# Edits to an antibody Fv against a Cytophagales gliding motility-associated protein

Target, a gliding motility-associated C-terminal domain-containing protein from a Cytophagales bacterium: MTTLNLEQTQIYRVRVTSQYGCQDETQVTVFVQNEIFVPELFSPNQDGINDLLTVLGDGIANIDFRIYDRRGVEVYRATTIDQAQVVGWDGTQQGQDLPIGDYFWSLSGQFLNGDNLQVNGTSSGRIRLIR

Starting antibody Fv: VH: QVQLKESGPGLVAPSQSLSITCTVSGFPLARYVFHWVRQPPGKGLEWLGVIMTDGGAFYNSALMSRLSINRDNSKSQVFLKLNSLQTDDTAIYYCARADGDSALYMAYWGQGTLVTVSA VL: DIQMTQSPASLSASVGETVTITCRASENIYKDLAWYQHKQGKSPQLLVYNANNLAEGVPSRFSGSGSGTQFSLKINSLQPEDFGSYYCQHGYRLLSTFGGGTKLEIK

Backbone model:
Amino acid sequence: MTTLNLEQTQIYRVRVTSQYGCQDETQVTVFVQNEIFVPELFSPNQDGINDLLTVLGDGIANIDFRIYDRRGVEVYRATTIDQAQVVGWDGTQQGQDLPIGDYFWSLSGQFLNGDNLQVNGTSSGRIRLIR
Amino acid sequence: QVQLKESGPGLVAPSQSLSITCTVSGFPLARYVFHWVRQPPGKGLEWLGVIMTDGGAFYNSALMSRLSINRDNSKSQVFLKLNSLQTDDTAIYYCARADGDSALYMAYWGQGTLVTVSA
Amino acid sequence: DIQMTQSPASLSASVGETVTITCRASENIYKDLAWYQHKQGKSPQLLVYNANNLAEGVPSRFSGSGSGTQFSLKINSLQPEDFGSYYCQHGYRLLSTFGGGTKLEIK
């Protein structure tokens, strides 16, 4: 199995030869996908569904992901890819459940290709915590 | 009683840097979010940026390459720095405190300080 | 960036009249909008937050409405002290922009 290590969009030409010597050629474009997403809603009620807020997507080189409550107080911070994408935020601070409502995230860091991280063209957004 | 007061240089030459200090009293600085706003002569209000309780700052995209906002909770002070001044940076500069229940809105304002950028 | 289009740019009205100022956001900002009054020589004053909540000490003749992309500030029964400039402001995504302002002149 061959894994392509792509840092830019590439165009490849593929030539196929049949057992009878006929040849055909086609062109394929392989895109490097640097897309990340932050869910706008999550429900940390311990039902096993949407209990953790994580940053979704591929191609992150480094990340600083913060969540603020409506007062502007930081309630969660992830400074590693594992913290942001695997551990996640369970809607608590210091073991205490936070209230339902709106929270705000901020995101900084870079993709592997050196571009700044962004979600739909922005580095900040809103999260609704429900239960 | 909530009070905010901006202290700035008054007159500054182009290409230099502007530093403004907002000194606050009547409340613990550490619990609140602060905004900076300016008004050029004859023009409307322009939002410059915000600083969160943890020191995280967010800036007007048009100015972010030249702006920094910092805070020192032990001195009850918030700071604005604007580099590479141009004459159109002439304005009244305000600091404003958010409400304790929301970071988004500017509930308490300083008196403002006029900064003139002129050769 | 989210653009705020405020209208009208200027408005003349008599004491006792009712006026409405509008603000349009270039994208959905839910109810993350405030209104400010700014009189010459004074600091701005918060009038309305979260689109329709009056700030402390603001007379009930002021009211805000709207959500999404369309918002209004209404001033019933204008008083002489209501002249000045008015600005809308969004606070969506930890970023902010003011509208262009409305200068209200009392006849």

The site combined target strands carrying Arg66, Tyr68, Phe104, Ser106 and Ser124 to Arg126 with a loop running from Arg70 to Glu74. It offered aromatic rings for packing, arginines for charge pairing and backbone groups for hydrogen bonding. Initially, heavy-chain CDR-H2 lay against target Tyr68 and Gly72, CDR-H3 met target Arg70, Arg71 and Phe104, and light-chain loops covered target Ser124 to Arg126.

All structures and outcomes described here were computed predictions rather than experimental measurements. Numbering is sequential along each chain and follows no antibody scheme. Each mutant was made from, and compared with, the best design up to that point, called the working design.

## Heavy-chain D54L+G100H

Heavy-chain D54L+G100H was predicted to be harmless but no real gain, so the starting Fv remained the working design. Heavy-chain Asp54 had formed a salt bridge with target Arg66 and a hydrogen bond to target Tyr68, while sitting near the like charge of target Glu74. Leucine gave up those bonds but also removed the repulsion, and the effects may have cancelled. Heavy-chain His100, like the glycine before it, only grazed target Arg71.

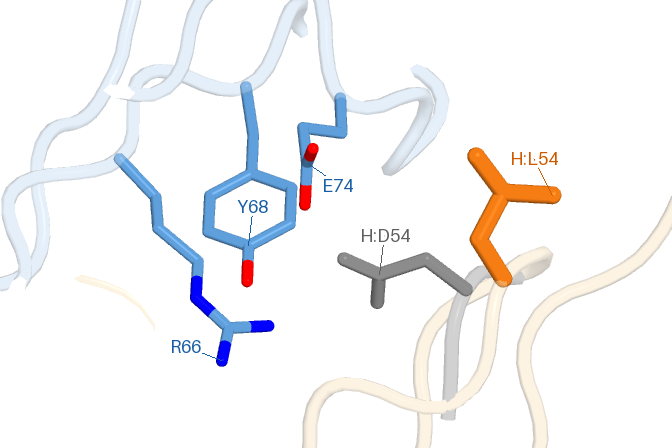
Heavy-chain D54L, with the old side chain in gray, the new one in orange, and target Arg66, Tyr68 and Glu74 in blue. Dashes in these pictures mark polar contacts in a single prediction; the text goes by what most predictions agree on, which may be fewer bonds.

## Heavy-chain S102V + light-chain D32G

Pairing heavy-chain S102V with light-chain D32G was predicted to be very harmful. The mutant could not be placed reliably on the target. Heavy-chain Ser102 had made little contact, whereas light-chain Asp32 had formed a salt bridge with target Arg126. Losing that charge pair was a plausible cause, although neither edit was tested alone.

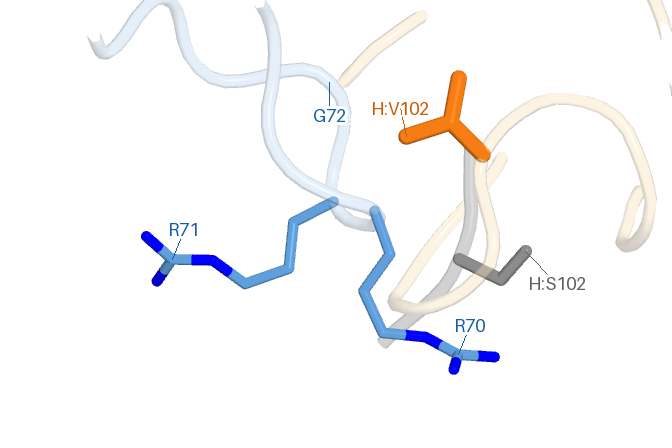
Heavy-chain S102V, laid onto the working design's pose beside target Arg70, Arg71 and Gly72.

## Heavy-chain G56Y + light-chain L95H

Heavy-chain G56Y + light-chain L95H was predicted to be very helpful and became the working design. Heavy-chain Gly56 had scarcely reached target Arg66 and Tyr68, but tyrosine packed against both. Light-chain Leu95 had only brushed target Ser124, and histidine formed a hydrogen bond to it. An aromatic ring suits the flat faces of arginine and tyrosine, and a polar ring suits serine, so either edit or both could have supplied the gain.

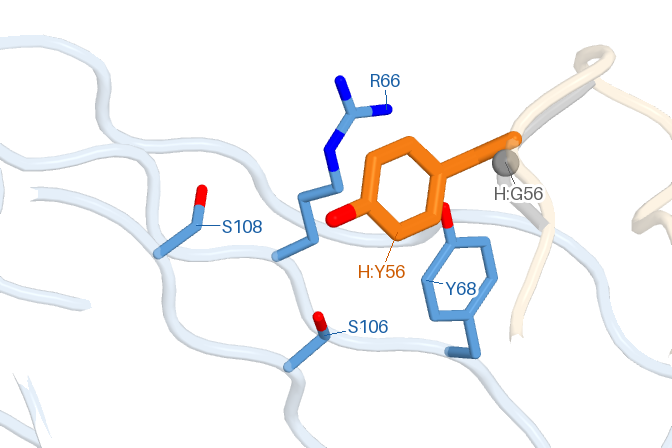
Heavy-chain G56Y with target Arg66, Tyr68, Ser106 and Ser108.

## Light-chain Y30R+L94S

The prediction for light-chain Y30R+L94S was strongly harmful. Light-chain Tyr30 had rested against target Arg126. Arginine there found a salt bridge with target Asp102, but brought positive charge close to target Arg126 and Arg128. Light-chain Ser94 kept leucine's contact with target Phe104 and lost the one with target Tyr68.

Light-chain Asp32, which paired with target Arg70 in the working design, switched to target Arg126, and light-chain Asn50 lost its hydrogen bond to target Arg70. Repulsion and thinner hydrophobic packing probably outweighed the new bonds.

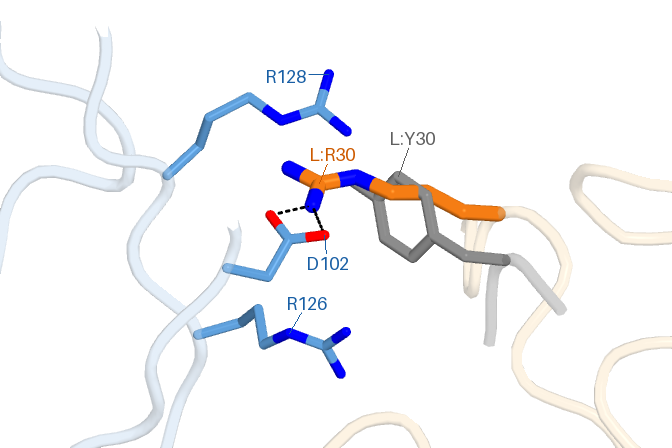
Light-chain Y30R with target Asp102, Arg126 and Arg128.

## Heavy-chain G100L + light-chain L94I

Heavy-chain G100L + light-chain L94I came out as helpful in the prediction, and both edits were carried forward. Heavy-chain Leu100, much like glycine, only skimmed the target loop. Light-chain Ile94 stayed on target Phe104 and exchanged target Tyr68 for Ser124.

Elsewhere, heavy-chain Thr53 gained a backbone-to-backbone hydrogen bond with target Gly72, and light-chain Asp32 moved from target Arg70 to Arg126. Heavy-chain Asp54 and Tyr56 stopped packing against target Tyr68. The benefit may have come from this wider resettling, since no single contact clearly explained it.

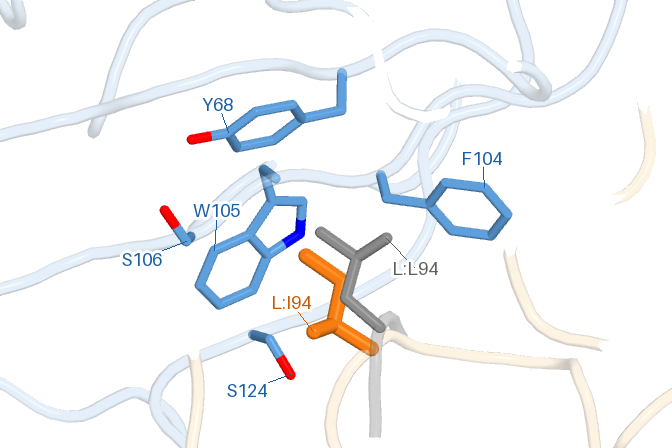
Light-chain L94I with target Tyr68, Phe104, Trp105, Ser106 and Ser124.

## Heavy-chain M52V+F58L

Heavy-chain M52V+F58L was predicted to be severely harmful, and no dependable model of the complex emerged. Heavy-chain Met52 had lain against target Tyr68 and Gly72, and heavy-chain Phe58 against target Tyr68 and Ser106. Shrinking both side chains probably stripped away much of the packing around that tyrosine.

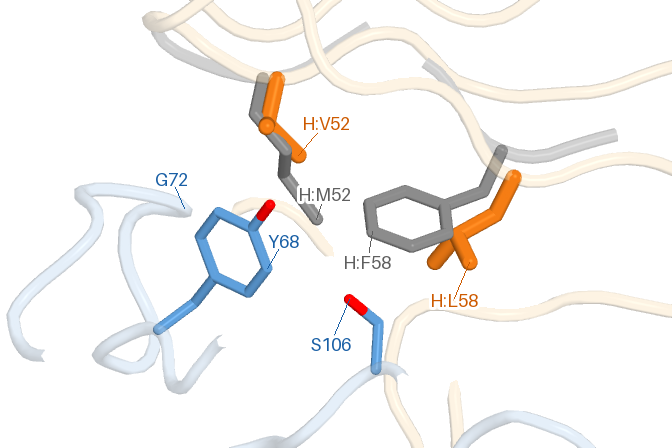
Heavy-chain M52V+F58L with target Tyr68, Gly72 and Ser106.

## Heavy-chain T53W + light-chain Y92T

Together, heavy-chain T53W and light-chain Y92T were predicted to do great harm. Heavy-chain Trp53 packed against target Val73 but lost threonine's hydrogen bonds to target Gly72, perhaps because its bulk held the backbones apart. Light-chain Tyr92 had both packed against target Arg126 and bonded to it through the backbone, while threonine made only glancing contact. Light-chain Ile94 picked up target Tyr68, which did not rescue the mutant.

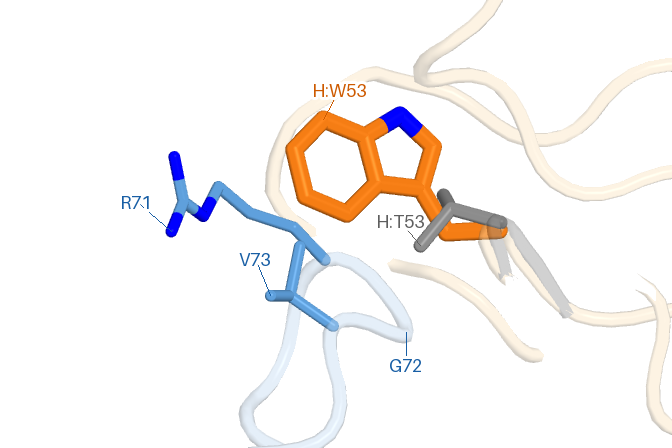
Heavy-chain T53W with target Arg71, Gly72 and Val73.

## Heavy-chain F58L+L104R

The heavy-chain F58L+L104R mutant was predicted to be very harmful, with its position on the target left uncertain. Heavy-chain Leu104 had made a hydrophobic contact with target Phe104, and arginine would put positive charge into an already arginine-rich site. The ring of heavy-chain Phe58 was also removed again, so the blame could not be divided.

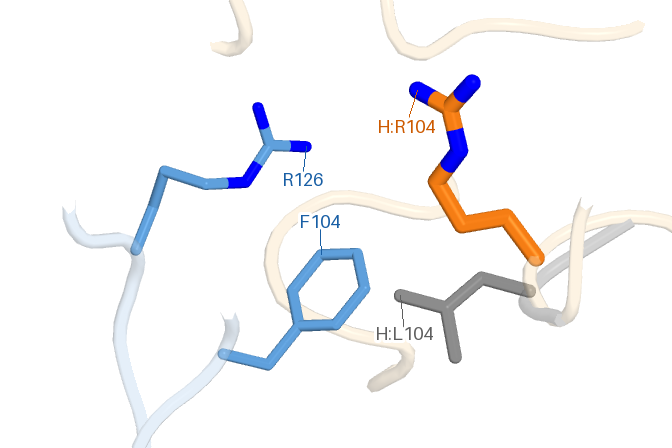
Heavy-chain L104R, laid onto the working design's pose beside target Phe104 and Arg126.

## Heavy-chain D101N + light-chain D32R

Modelling rated heavy-chain D101N + light-chain D32R as highly harmful and gave no trustworthy pose. Heavy-chain Asp101 had only grazed target Arg70 and Arg71. Light-chain Asp32 had paired with target Arg126 despite lying near target Asp102. Reversing its charge would turn that pairing into repulsion, and removing both acids probably suited this basic surface poorly.

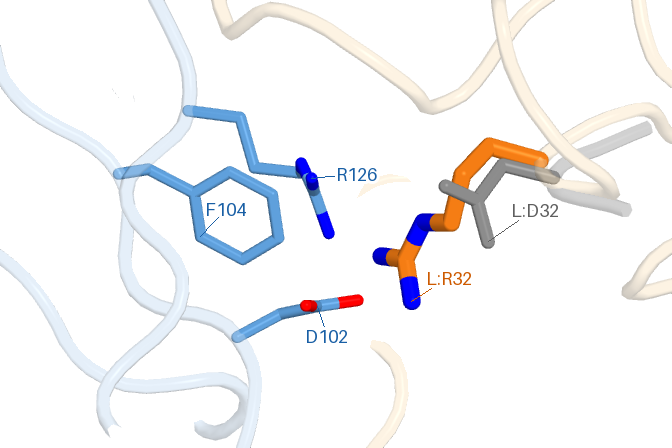
Light-chain D32R with target Asp102, Phe104 and Arg126.

## Heavy-chain D101E + light-chain Y92E

Heavy-chain D101E + light-chain Y92E was predicted to be very harmful. Heavy-chain Glu101 stayed as peripheral as aspartate. Light-chain Glu92 still packed against target Arg126 and added a salt bridge, but lacked tyrosine's backbone hydrogen bond. Light-chain Asp32 also gained a salt bridge, with target Arg70.

Meanwhile, target Gly72 lost its packing with heavy-chain Val33 and its bond to the backbone of heavy-chain Thr53, and light-chain Ile94 came off target Ser124. Extra charge pairs apparently could not replace a close fit.

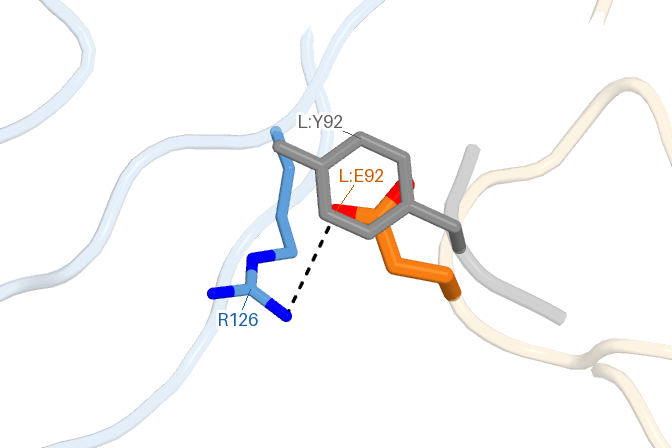
Light-chain Y92E with target Arg126.

## Heavy-chain M52Q+L104P

Great harm was predicted for heavy-chain M52Q+L104P. Heavy-chain Gln52 retained methionine's packing with target Tyr68 but not Gly72, and heavy-chain Pro104 hardly reached target Phe104. Backbone-to-backbone bonds disappeared between heavy-chain Thr53 and target Gly72, and between heavy-chain Ala103 and target Arg70, although the latter pair formed a different hydrogen bond. Proline restricts the backbone and may have reshaped CDR-H3.

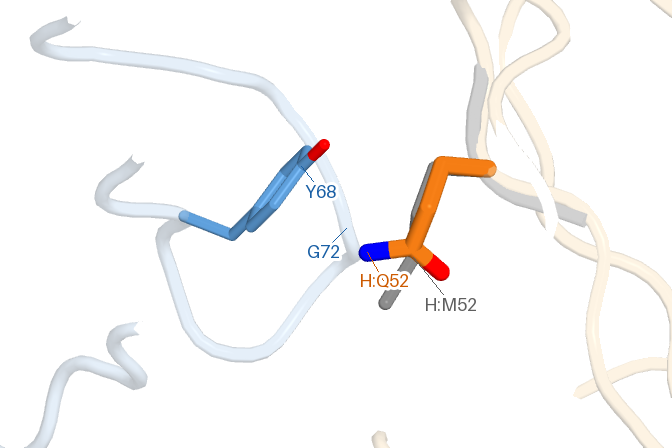
Heavy-chain M52Q with target Tyr68 and Gly72.

## Heavy-chain M52L+Y56W

Heavy-chain M52L+Y56W was predicted to be strongly harmful, leaving no reliable arrangement of the complex. Branched leucine may have fitted target Tyr68 and Gly72 less well than flexible methionine, or tryptophan may have been too large where tyrosine had met target Arg66.

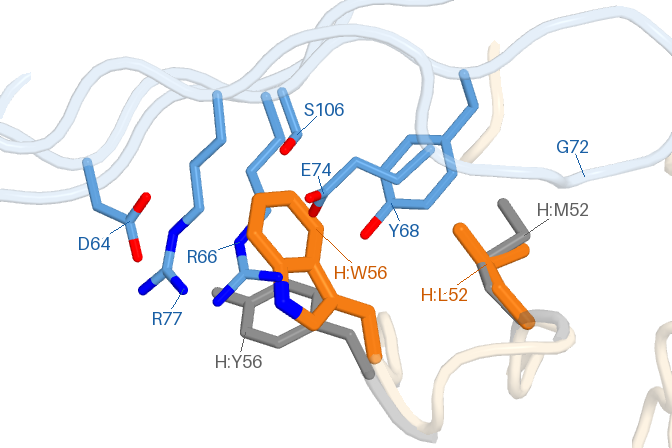
Heavy-chain M52L+Y56W, laid onto the working design's pose with target residues including Arg66, Tyr68 and Gly72.

## Heavy-chain V33Q+L100W

For heavy-chain V33Q+L100W, the predicted effect was very harmful, and the Fv had no well-defined placement. Heavy-chain Val33 had sat against target Gly72, where a longer, polar glutamine might fit badly. Heavy-chain Leu100 had made little contact, so the interface gave no clear account of tryptophan's role.

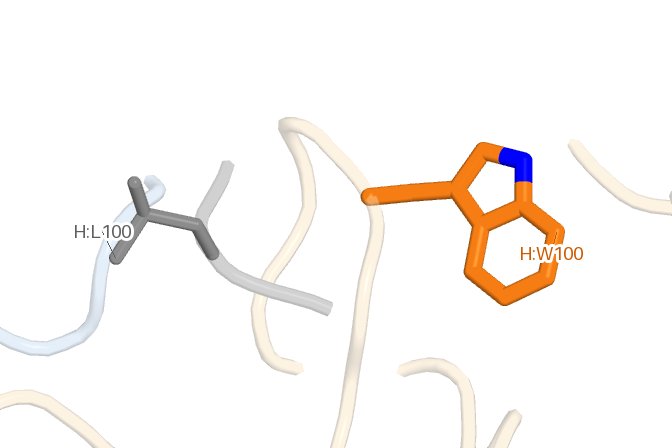
Heavy-chain L100W, laid onto the working design's pose, with no target residue near enough to draw.

## Heavy-chain T53V+S102Q

Heavy-chain T53V+S102Q was predicted to be helpful, and the mutant became the working design. Heavy-chain Val53 gave up threonine's hydroxyl bond but kept the backbone bond with target Gly72, and packed against target Gly72 and Val73. Being close to threonine in size, it presumably fitted where tryptophan had not. Heavy-chain Gln102 formed a backbone-to-backbone hydrogen bond with target Arg70, which serine had only brushed, suggesting an effect on loop shape. Either edit could have contributed.

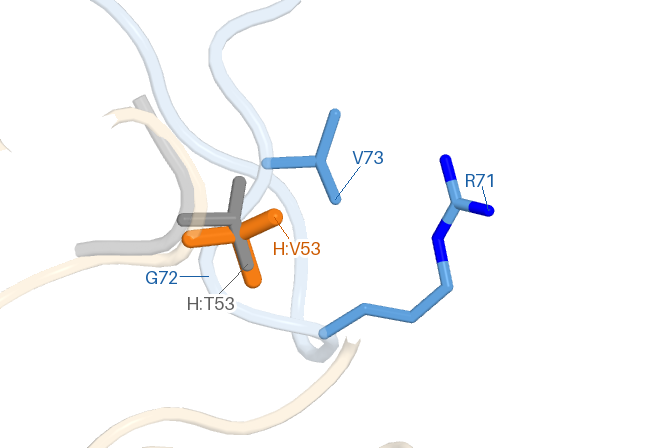
Heavy-chain T53V with target Arg71, Gly72 and Val73.

## Heavy-chain M106L + light-chain H95L

Heavy-chain M106L + light-chain H95L was predicted to be harmful and was not kept. Neither residue at heavy-chain position 106 touched the target consistently. Restoring light-chain Leu95 removed histidine's side-chain and backbone hydrogen bonds to target Ser124. This supported a role for the histidine, though an indirect effect of the heavy-chain edit remained possible.

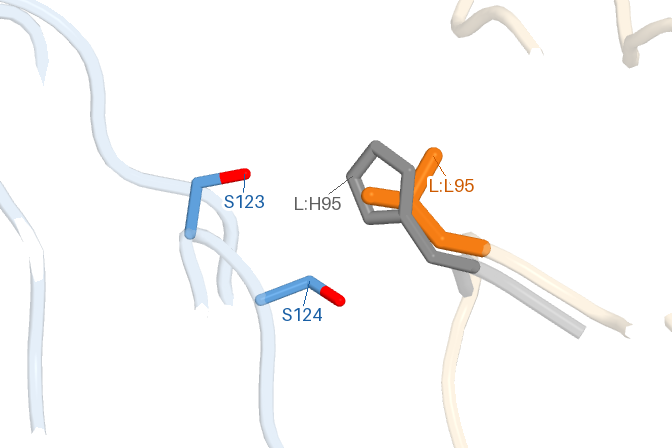
Light-chain H95L with target Ser123 and Ser124.

## Heavy-chain T53V+G56Y+G100L+S102Q and light-chain L94I+L95H

The best design overall carried these six edits and was predicted to be far better than the starting Fv, with a confidently modelled interface.

Final sequence: VH: QVQLKESGPGLVAPSQSLSITCTVSGFPLARYVFHWVRQPPGKGLEWLGVIMVDGYAFYNSALMSRLSINRDNSKSQVFLKLNSLQTDDTAIYYCARADLDQALYMAYWGQGTLVTVSA VL: DIQMTQSPASLSASVGETVTITCRASENIYKDLAWYQHKQGKSPQLLVYNANNLAEGVPSRFSGSGSGTQFSLKINSLQPEDFGSYYCQHGYRIHSTFGGGTKLEIK

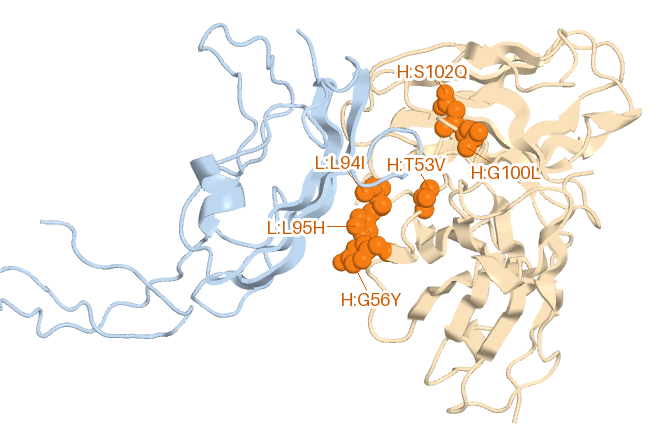
The whole final complex, with the target in pale blue, the binder in pale orange and side chains that differ from the start as orange spheres.

## What the predictions favored

The predictions favored backbone pairing with the target loop: heavy-chain Val53 with target Gly72, and heavy-chain Gln102 and Ala103 with target Arg70. Around this they favored hydrophobic packing, with heavy-chain Val33 at target Gly72, heavy-chain Met52 and Phe58 at target Tyr68, and heavy-chain Leu104 and light-chain Ile94 at target Phe104.

Tyrosines at heavy-chain 56 and light-chain 92 suited target Arg66 and Arg126, respectively. The preferred polar partners were an acid at light-chain 32 for target Arg126 and histidine at light-chain 95 for target Ser124. Heavy-chain 54 and 100 appeared more tolerant.

Because edits came in pairs, these preferences remained inferences. Within that limit, the predictions argued against shrinking the hydrophobic contacts or making them polar, crowding target Gly72, adding positive charge near target Arg126, and trading backbone hydrogen bonds for salt bridges.